# Redesigning a nanobody against a WGR domain-containing protein

The starting design is a 116-residue nanobody that sits against a helical stretch of its target, a WGR domain-containing protein from Sirenicapillariaceae (possibly just one domain of it). Every structure and outcome here is computed, not measured.

Target: MNATITTIRKVTLNFFDPSCNSNKVWIGTVTSDGKFIAEWGRVLEGSHRQSKTKQFPSISQAENELDKKIAEKLGLWLSIHRNR

Starting nanobody: EVQLVESGGGLVQAGGSLRLFCAASGFTFSDYFVAWLRQAPGKRREWVALILENGSPFYADSVKDRFTISRDNAKNTVSLQMNSLKPEDTAIYFCARGNLSSIALWGQGTQVTVSS

Folding the sequences together gives this model.
């Protein structure tokens, strides 16, 4: 039996704002055991990223949480950054 | 020639409804998420609703259960149905599109005014 946990879906969001020297990343991952893993921090920081994990009863529910977080991050980013 | 054009704004009394439209030209919405944002005088711009490329809709807490974002592929438009409008919904409403790798494209905005 395969006991290896695999990545089902991984999305990387880069939030770059040269006007305030901001270069941040958010990474959402869904794994085959139904986990949603969020990781975030500044791109140039080499030693530390924050992480949070949530367990779901199914891969489908974890993917729904991933989509929700993606939408929230994109909406917030757009609220801060209107280019010209 | 790629652009977004908002329409459907206007003056409405509190408790009323409006439907906003965002029309795309020069591209199709199918490869992009689309968001509605709003900006009231003296306030920061805030996102209101977002629909992902796969059609999944999401809402800010302040408009959840009152606003509905939807997509019409036949007309290449995205719409925002706004019900139970309140004076605090008064703002210029913008649509924007993007994908995870590109800079967002914005429309010019449409005014919504809700009188008490």

Numbering is sequential along each chain, with no antibody scheme. The nanobody's CDR2 residues L50, L52, N54 and F58 cover the target between D67 and L74, while CDR1's F33 rests on target L74 and L78. Framework residues L37, R45, W47 and W106 meet the target from E72 to R82, and CDR3's L100 reaches target L13 on a strand. All mutations are in the nanobody, and each mutant is compared with the parent sequence, the best design so far.

1. What does F33Y+N54G+I103D do? Predicted affinity is about the same, so the parent sequence stays. Y33 keeps the packing on target L74 and L78 and adds a hydrogen bond to L74's backbone, while G54 gives up the hydrogen bond to target D67. D103 makes no steady contact. The gain and loss may cancel, or both may matter little.

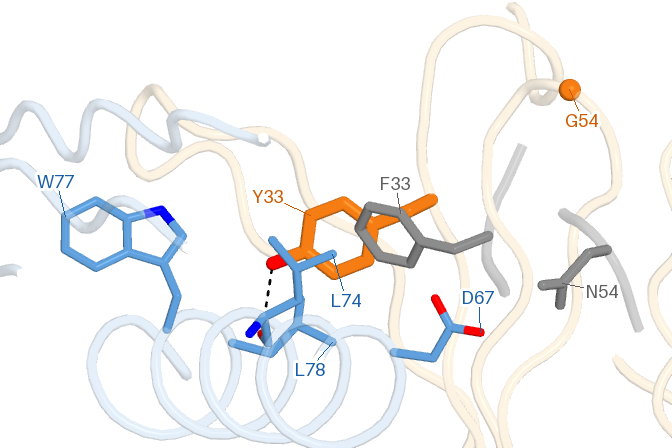
F33Y and N54G near target D67, L74 and L78, with old side chains gray, new ones orange and target residues blue. The close-ups each come from a single predicted structure, whose polar contacts are dashed; the description keeps to bonds found in a majority of the models.

2. How does L52R+N54D+I103F fare? It is a poorer predicted binder, and the model cannot place it confidently. In the parent, L52 packs against target D67 and N54 hydrogen-bonds to it. An aspartate at 54 could repel that acid, though an arginine at 52 might attract it, so the cause is uncertain.

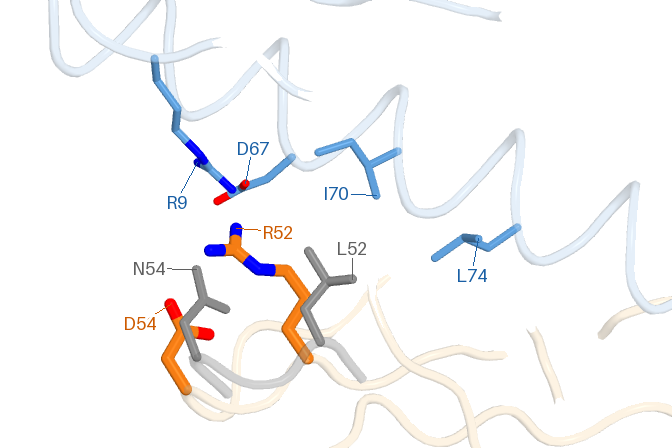
L52R and N54D overlaid on the parent's pose, near target R9, D67 and I70.

3. What about Y32F+N54D+S56T? Predicted affinity is lower, again without a reliable pose. The other two mutations are conservative and affect residues with little or no contact, so suspicion falls on D54 facing target D67.

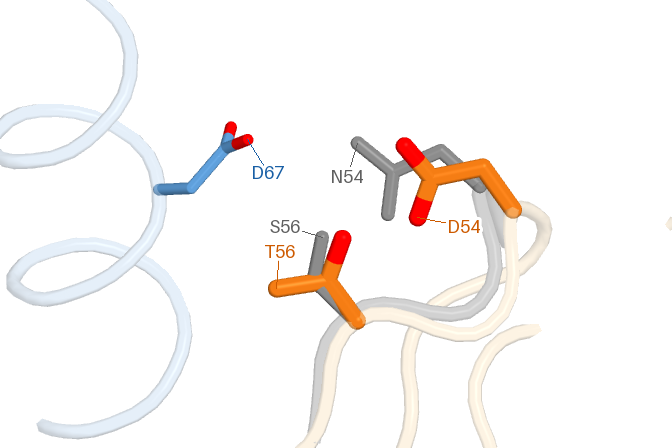
N54D and S56T overlaid on the parent's pose, beside target D67.

4. What comes of F58V+L100Y+S102M? This is a far better predicted binder and becomes the parent sequence. Where L100 reached only target L13, Y100 packs on V11, L13, I70 and L74, and its backbone hydrogen-bonds to that of target N14. S102 had no steady contact, but M102 lies against target F15, L74 and W77, with a backbone hydrogen bond to N83. In CDR2, V58 keeps target K68 and A71 but leaves D67, which S56 now hydrogen-bonds to, and L52 gains target I70. Burying the hydrophobic surface between strand and helix probably helps, though no mutation is isolated.

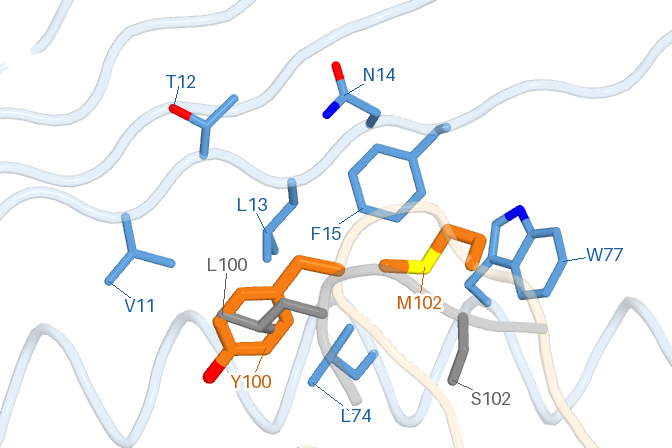
L100Y and S102M among target V11, L13, N14, F15, L74 and W77.

5. Where does F29L+S56A+S101N lead? Predicted affinity is higher, and all three carry forward. S101 only grazed target N14, whereas the longer N101 hydrogen-bonds to it, and M102 adds target L13. A56 still packs on target D67 without serine's hydrogen bond, which therefore seems dispensable. Position 29 stays out of the interface.

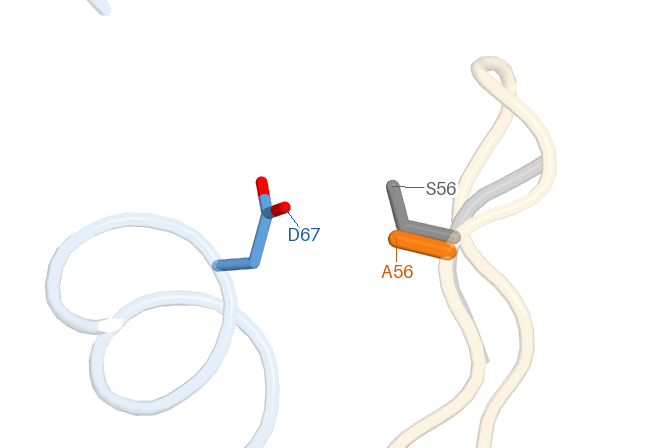
S56A beside target D67.

6. What happens with P57A+N99D+A104D? The model finds it much less likely to bind. The original residues made little or no contact, and their replacements make no steady contact either. Yet the pose shifts: I103 picks up target L78, while F33, L37 and R45 all lose their hold on it. The new charges or the lost proline may reshape the loops.

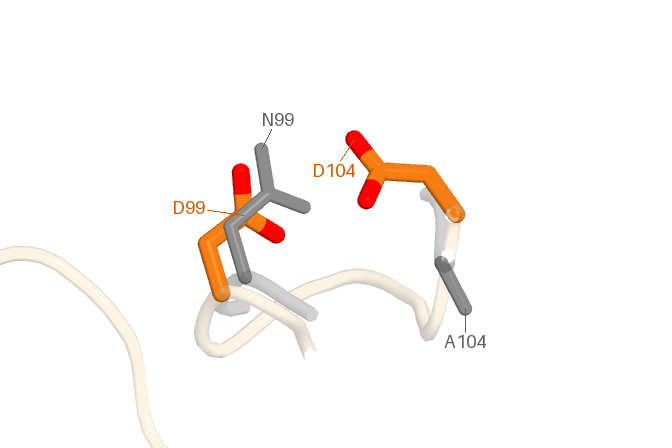
A104D and N99D, with the parent laid onto the mutant's pose and no target residue close enough to draw.

7. How does L52S+A56G+Y100F compare? It is a much poorer predicted binder, with no dependable pose. Serine and glycine shrink side chains that covered target D67 and, for L52, I70. Phenylalanine keeps Y100's ring but drops its hydroxyl. Any of these losses could contribute.

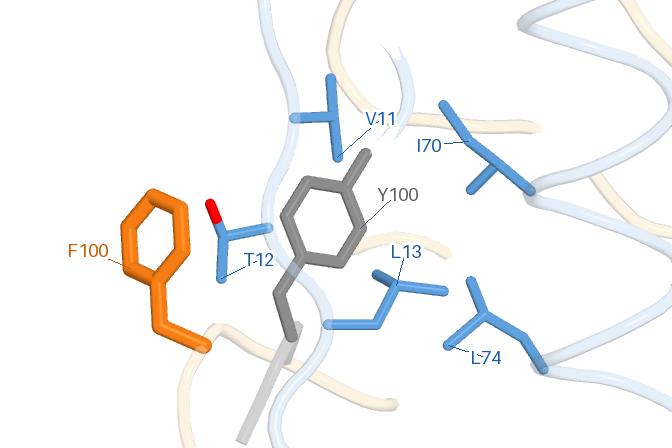
Y100F overlaid on the parent's pose, near target V11, L13, I70 and L74.

8. What is the effect of Y100L+M102V+A104E? Predicted affinity is lower. Of Y100's contacts, L100 keeps only target L13, and the short V102 loses methionine's packing on target L13, F15, L74 and W77. E104 gains packing on target W77 and L78, apparently too little to compensate.

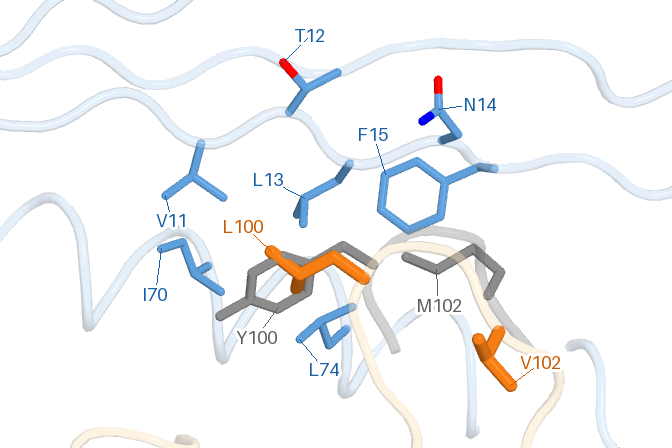
Y100L and M102V near target V11, L13, F15, I70 and L74.

9. And V58I+Y100F+I103K? This mutant is far less likely to bind, by the model, which settles on no clear pose. V58 packed on target K68 and A71, and isoleucine is only slightly larger. K103 could bring positive charge near target R84, which I103 brushed. Y100F recurs, but its share is unclear.

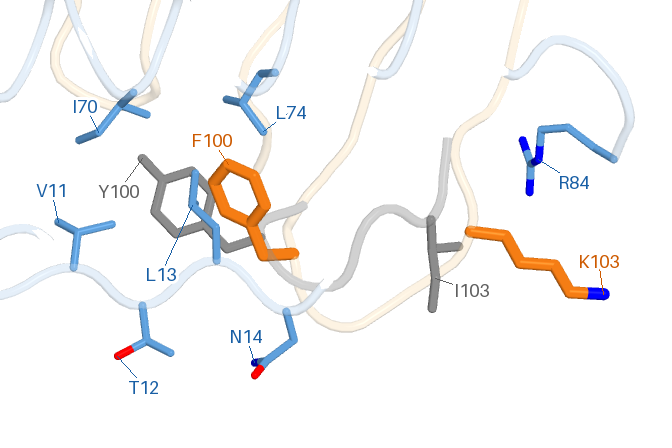
Y100F and I103K overlaid on the parent's pose, near target L13, I70, L74 and R84.

10. What does L52F+N54I+M102E bring? Predicted affinity is much lower. F52 adds target A71 to leucine's contacts, and I54 loses only a glancing touch. E102, however, loses all of methionine's packing, plausibly because a charge suits that hydrophobic patch poorly. Y100 also lets go of target V11 and N14, and A56 of target D67.

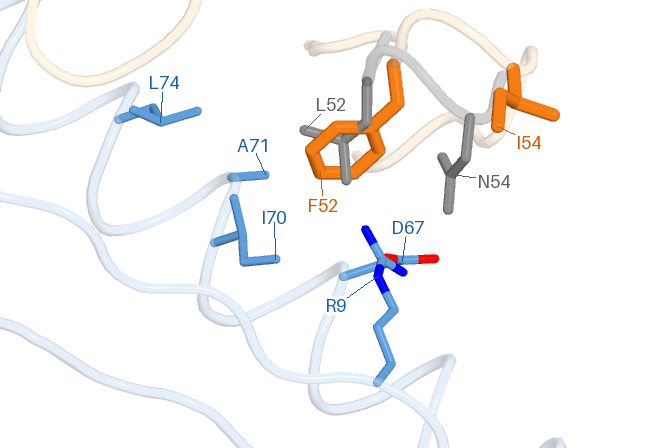
L52F and N54I near target R9, D67, I70 and A71.

11. How does the model judge A96I+Y100N+L105W? It is a far poorer predicted binder and cannot be placed reliably. A small, polar asparagine is unlikely to replace Y100's ring against target V11, L13, I70 and L74. Added bulk at 96 and 105, both on the fringe of the interface, may also disturb CDR3.

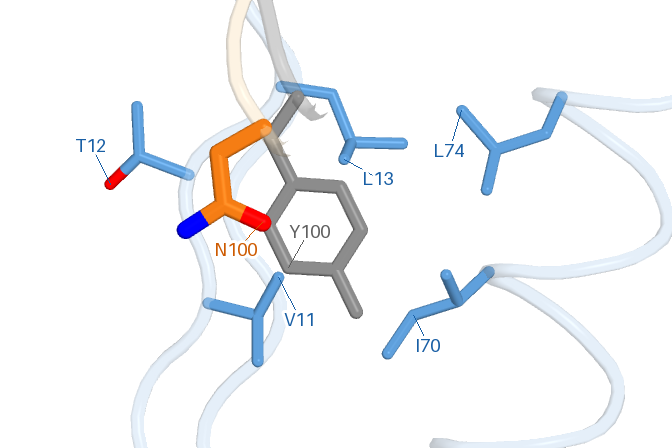
Y100N overlaid on the parent's pose, near target V11, L13, I70 and L74.

12. What follows from F33L+I103W+L105I? Predicted affinity is far lower. L33 keeps target L74 but no longer reaches L78, while positions 103 and 105 remain peripheral. Although M102 gains target N14, L52 loses target I70 and Y100 loses target L74. The ring at 33 may help seat its neighbors.

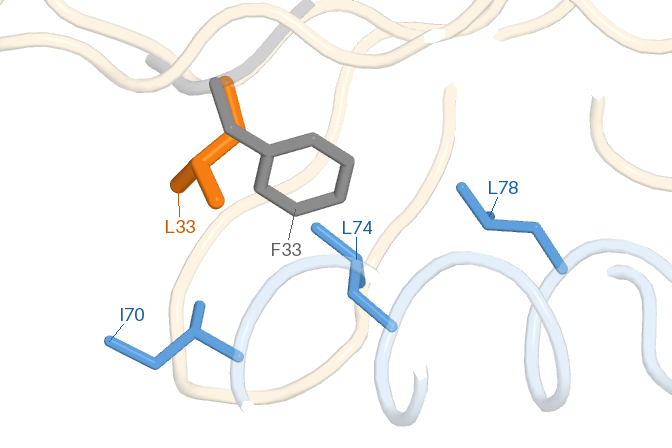
F33L near target I70, L74 and L78.

13. Where does L50S+N54L+L105M land? It is much less likely to bind, by the model, and its pose is uncertain. N54 and L105 hardly met the target, but L50 packed on target A71 and L74. Serine would probably leave a gap there.

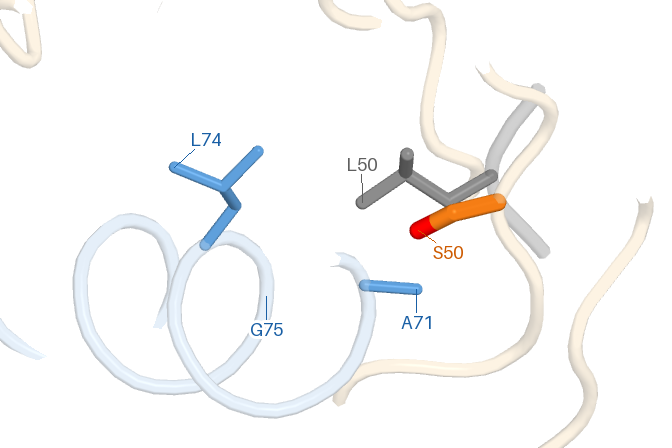
L50S near target A71, L74 and G75.

14. What about Y100L+I103P+A104L? This is a much poorer predicted binder. L100 again holds only target L13. L104 packs on target L78 and W47 gains target L76, but F33 loses L78 and M102 loses target L13 and F15. P103 makes no steady contact and may constrain the loop.

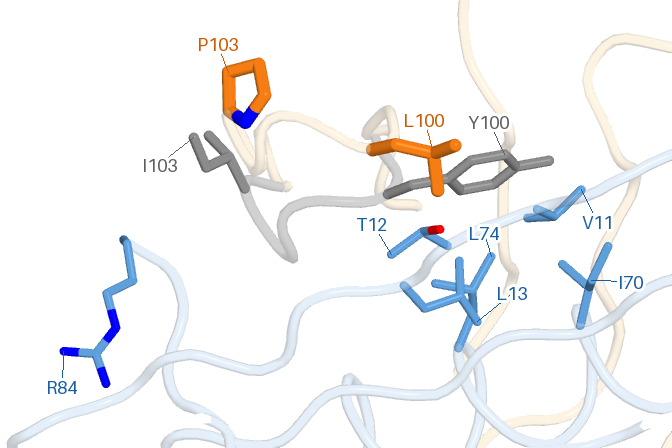
Y100L and I103P near target V11, L13, I70, L74 and R84.

15. How does L50T+N54D+Y100F do? Predicted affinity is much lower, with no trustworthy pose. Threonine offers target A71 and L74 less hydrophobic surface than L50 did, D54 puts an acid near target D67, and F100 lacks the hydroxyl. Their effects cannot be separated.

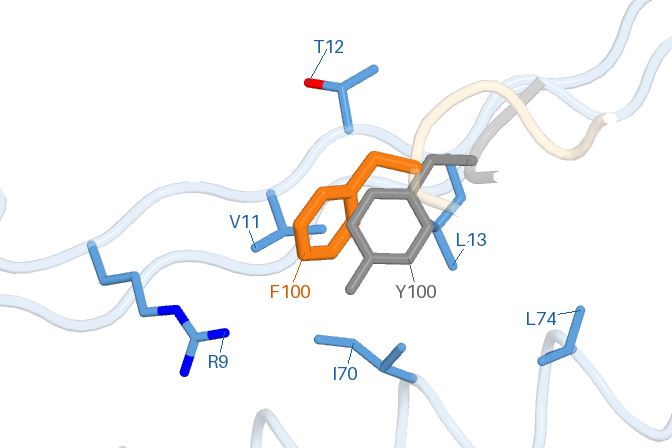
Y100F near target R9, V11, L13, I70 and L74.

16. What does E53Q+I103N+A104D change? It is a better predicted binder and becomes the parent sequence. A104 only skimmed the target, whereas D104 packs on target L78 and hydrogen-bonds to the backbone of N83. Q53 and N103 make no steady contact, and M102 loses target L13. A104D also appeared in mutant 6, so its value seems to depend on the accompanying mutations.

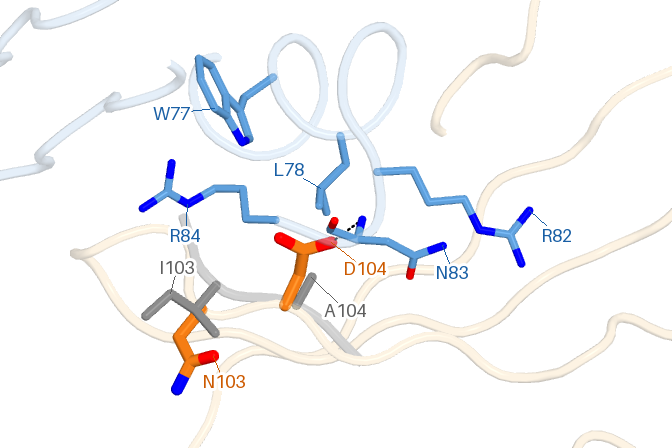
A104D and I103N near target W77, L78, R82, N83 and R84.

17. What results from L50K+L52Y+N101A? The model rates it far less likely to bind and finds no convincing pose. Lysine puts a charge where L50 met the nonpolar target A71 and L74, tyrosine may crowd L52's place by target D67 and I70, and alanine cannot make N101's side-chain hydrogen bond to target N14.

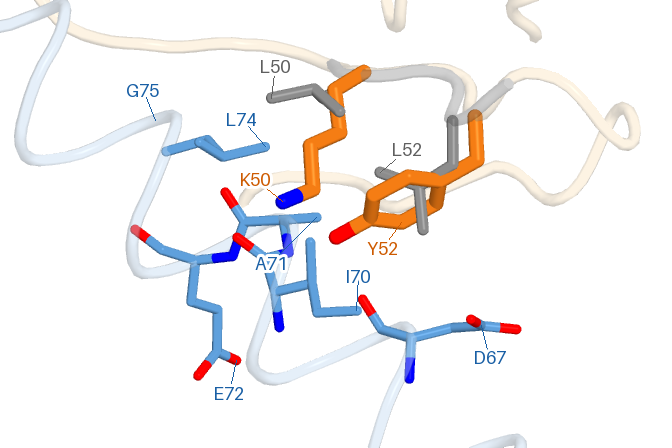
L52Y and L50K overlaid on the parent's pose, near target D67, I70, A71 and L74.

The best design overall is mutant 16, carrying F29L+E53Q+S56A+F58V+L100Y+S101N+S102M+I103N+A104D. It is a far better predicted binder than the start, although the model is only moderately confident of its interface.

Final nanobody: EVQLVESGGGLVQAGGSLRLFCAASGFTLSDYFVAWLRQAPGKRREWVALILQNGAPVYADSVKDRFTISRDNAKNTVSLQMNSLKPEDTAIYFCARGNYNMNDLWGQGTQVTVSS

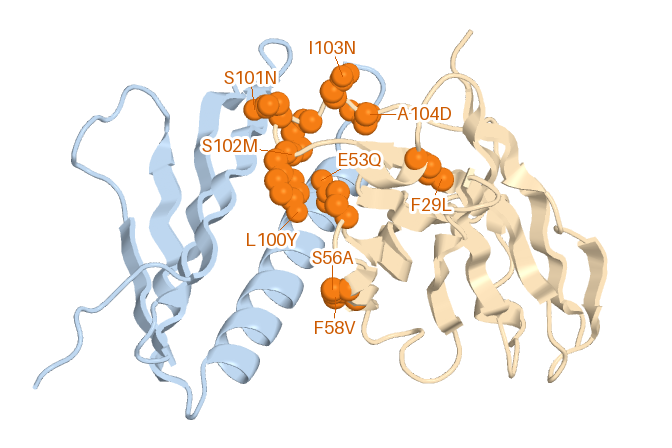
The final complex, target pale blue and nanobody pale orange, with side chains that differ from the start as orange spheres.

Since mutations always came in groups, the lessons for single positions are inferences. The predictions favor covering the hydrophobic surface where the target's strand meets its helix: a tyrosine at nanobody position 100 against target V11, L13, I70 and L74, and a long, nonpolar methionine at 102 against target F15, L74 and W77. They also favor an aromatic ring at 33 and leucines at 50 and 52 along the helix, with the unmutated framework L37, R45, W47 and W106 holding the region around target L78. Polar side chains suit the edges, with N101 bonding to target N14 and, in the right setting, D104 to the backbone of target N83.

The predictions argue against shrinking Y100 (even phenylalanine appears only in poorer mutants), a short or charged residue at 102, polar or charged replacements for L50, and an aspartate at 54 near target D67.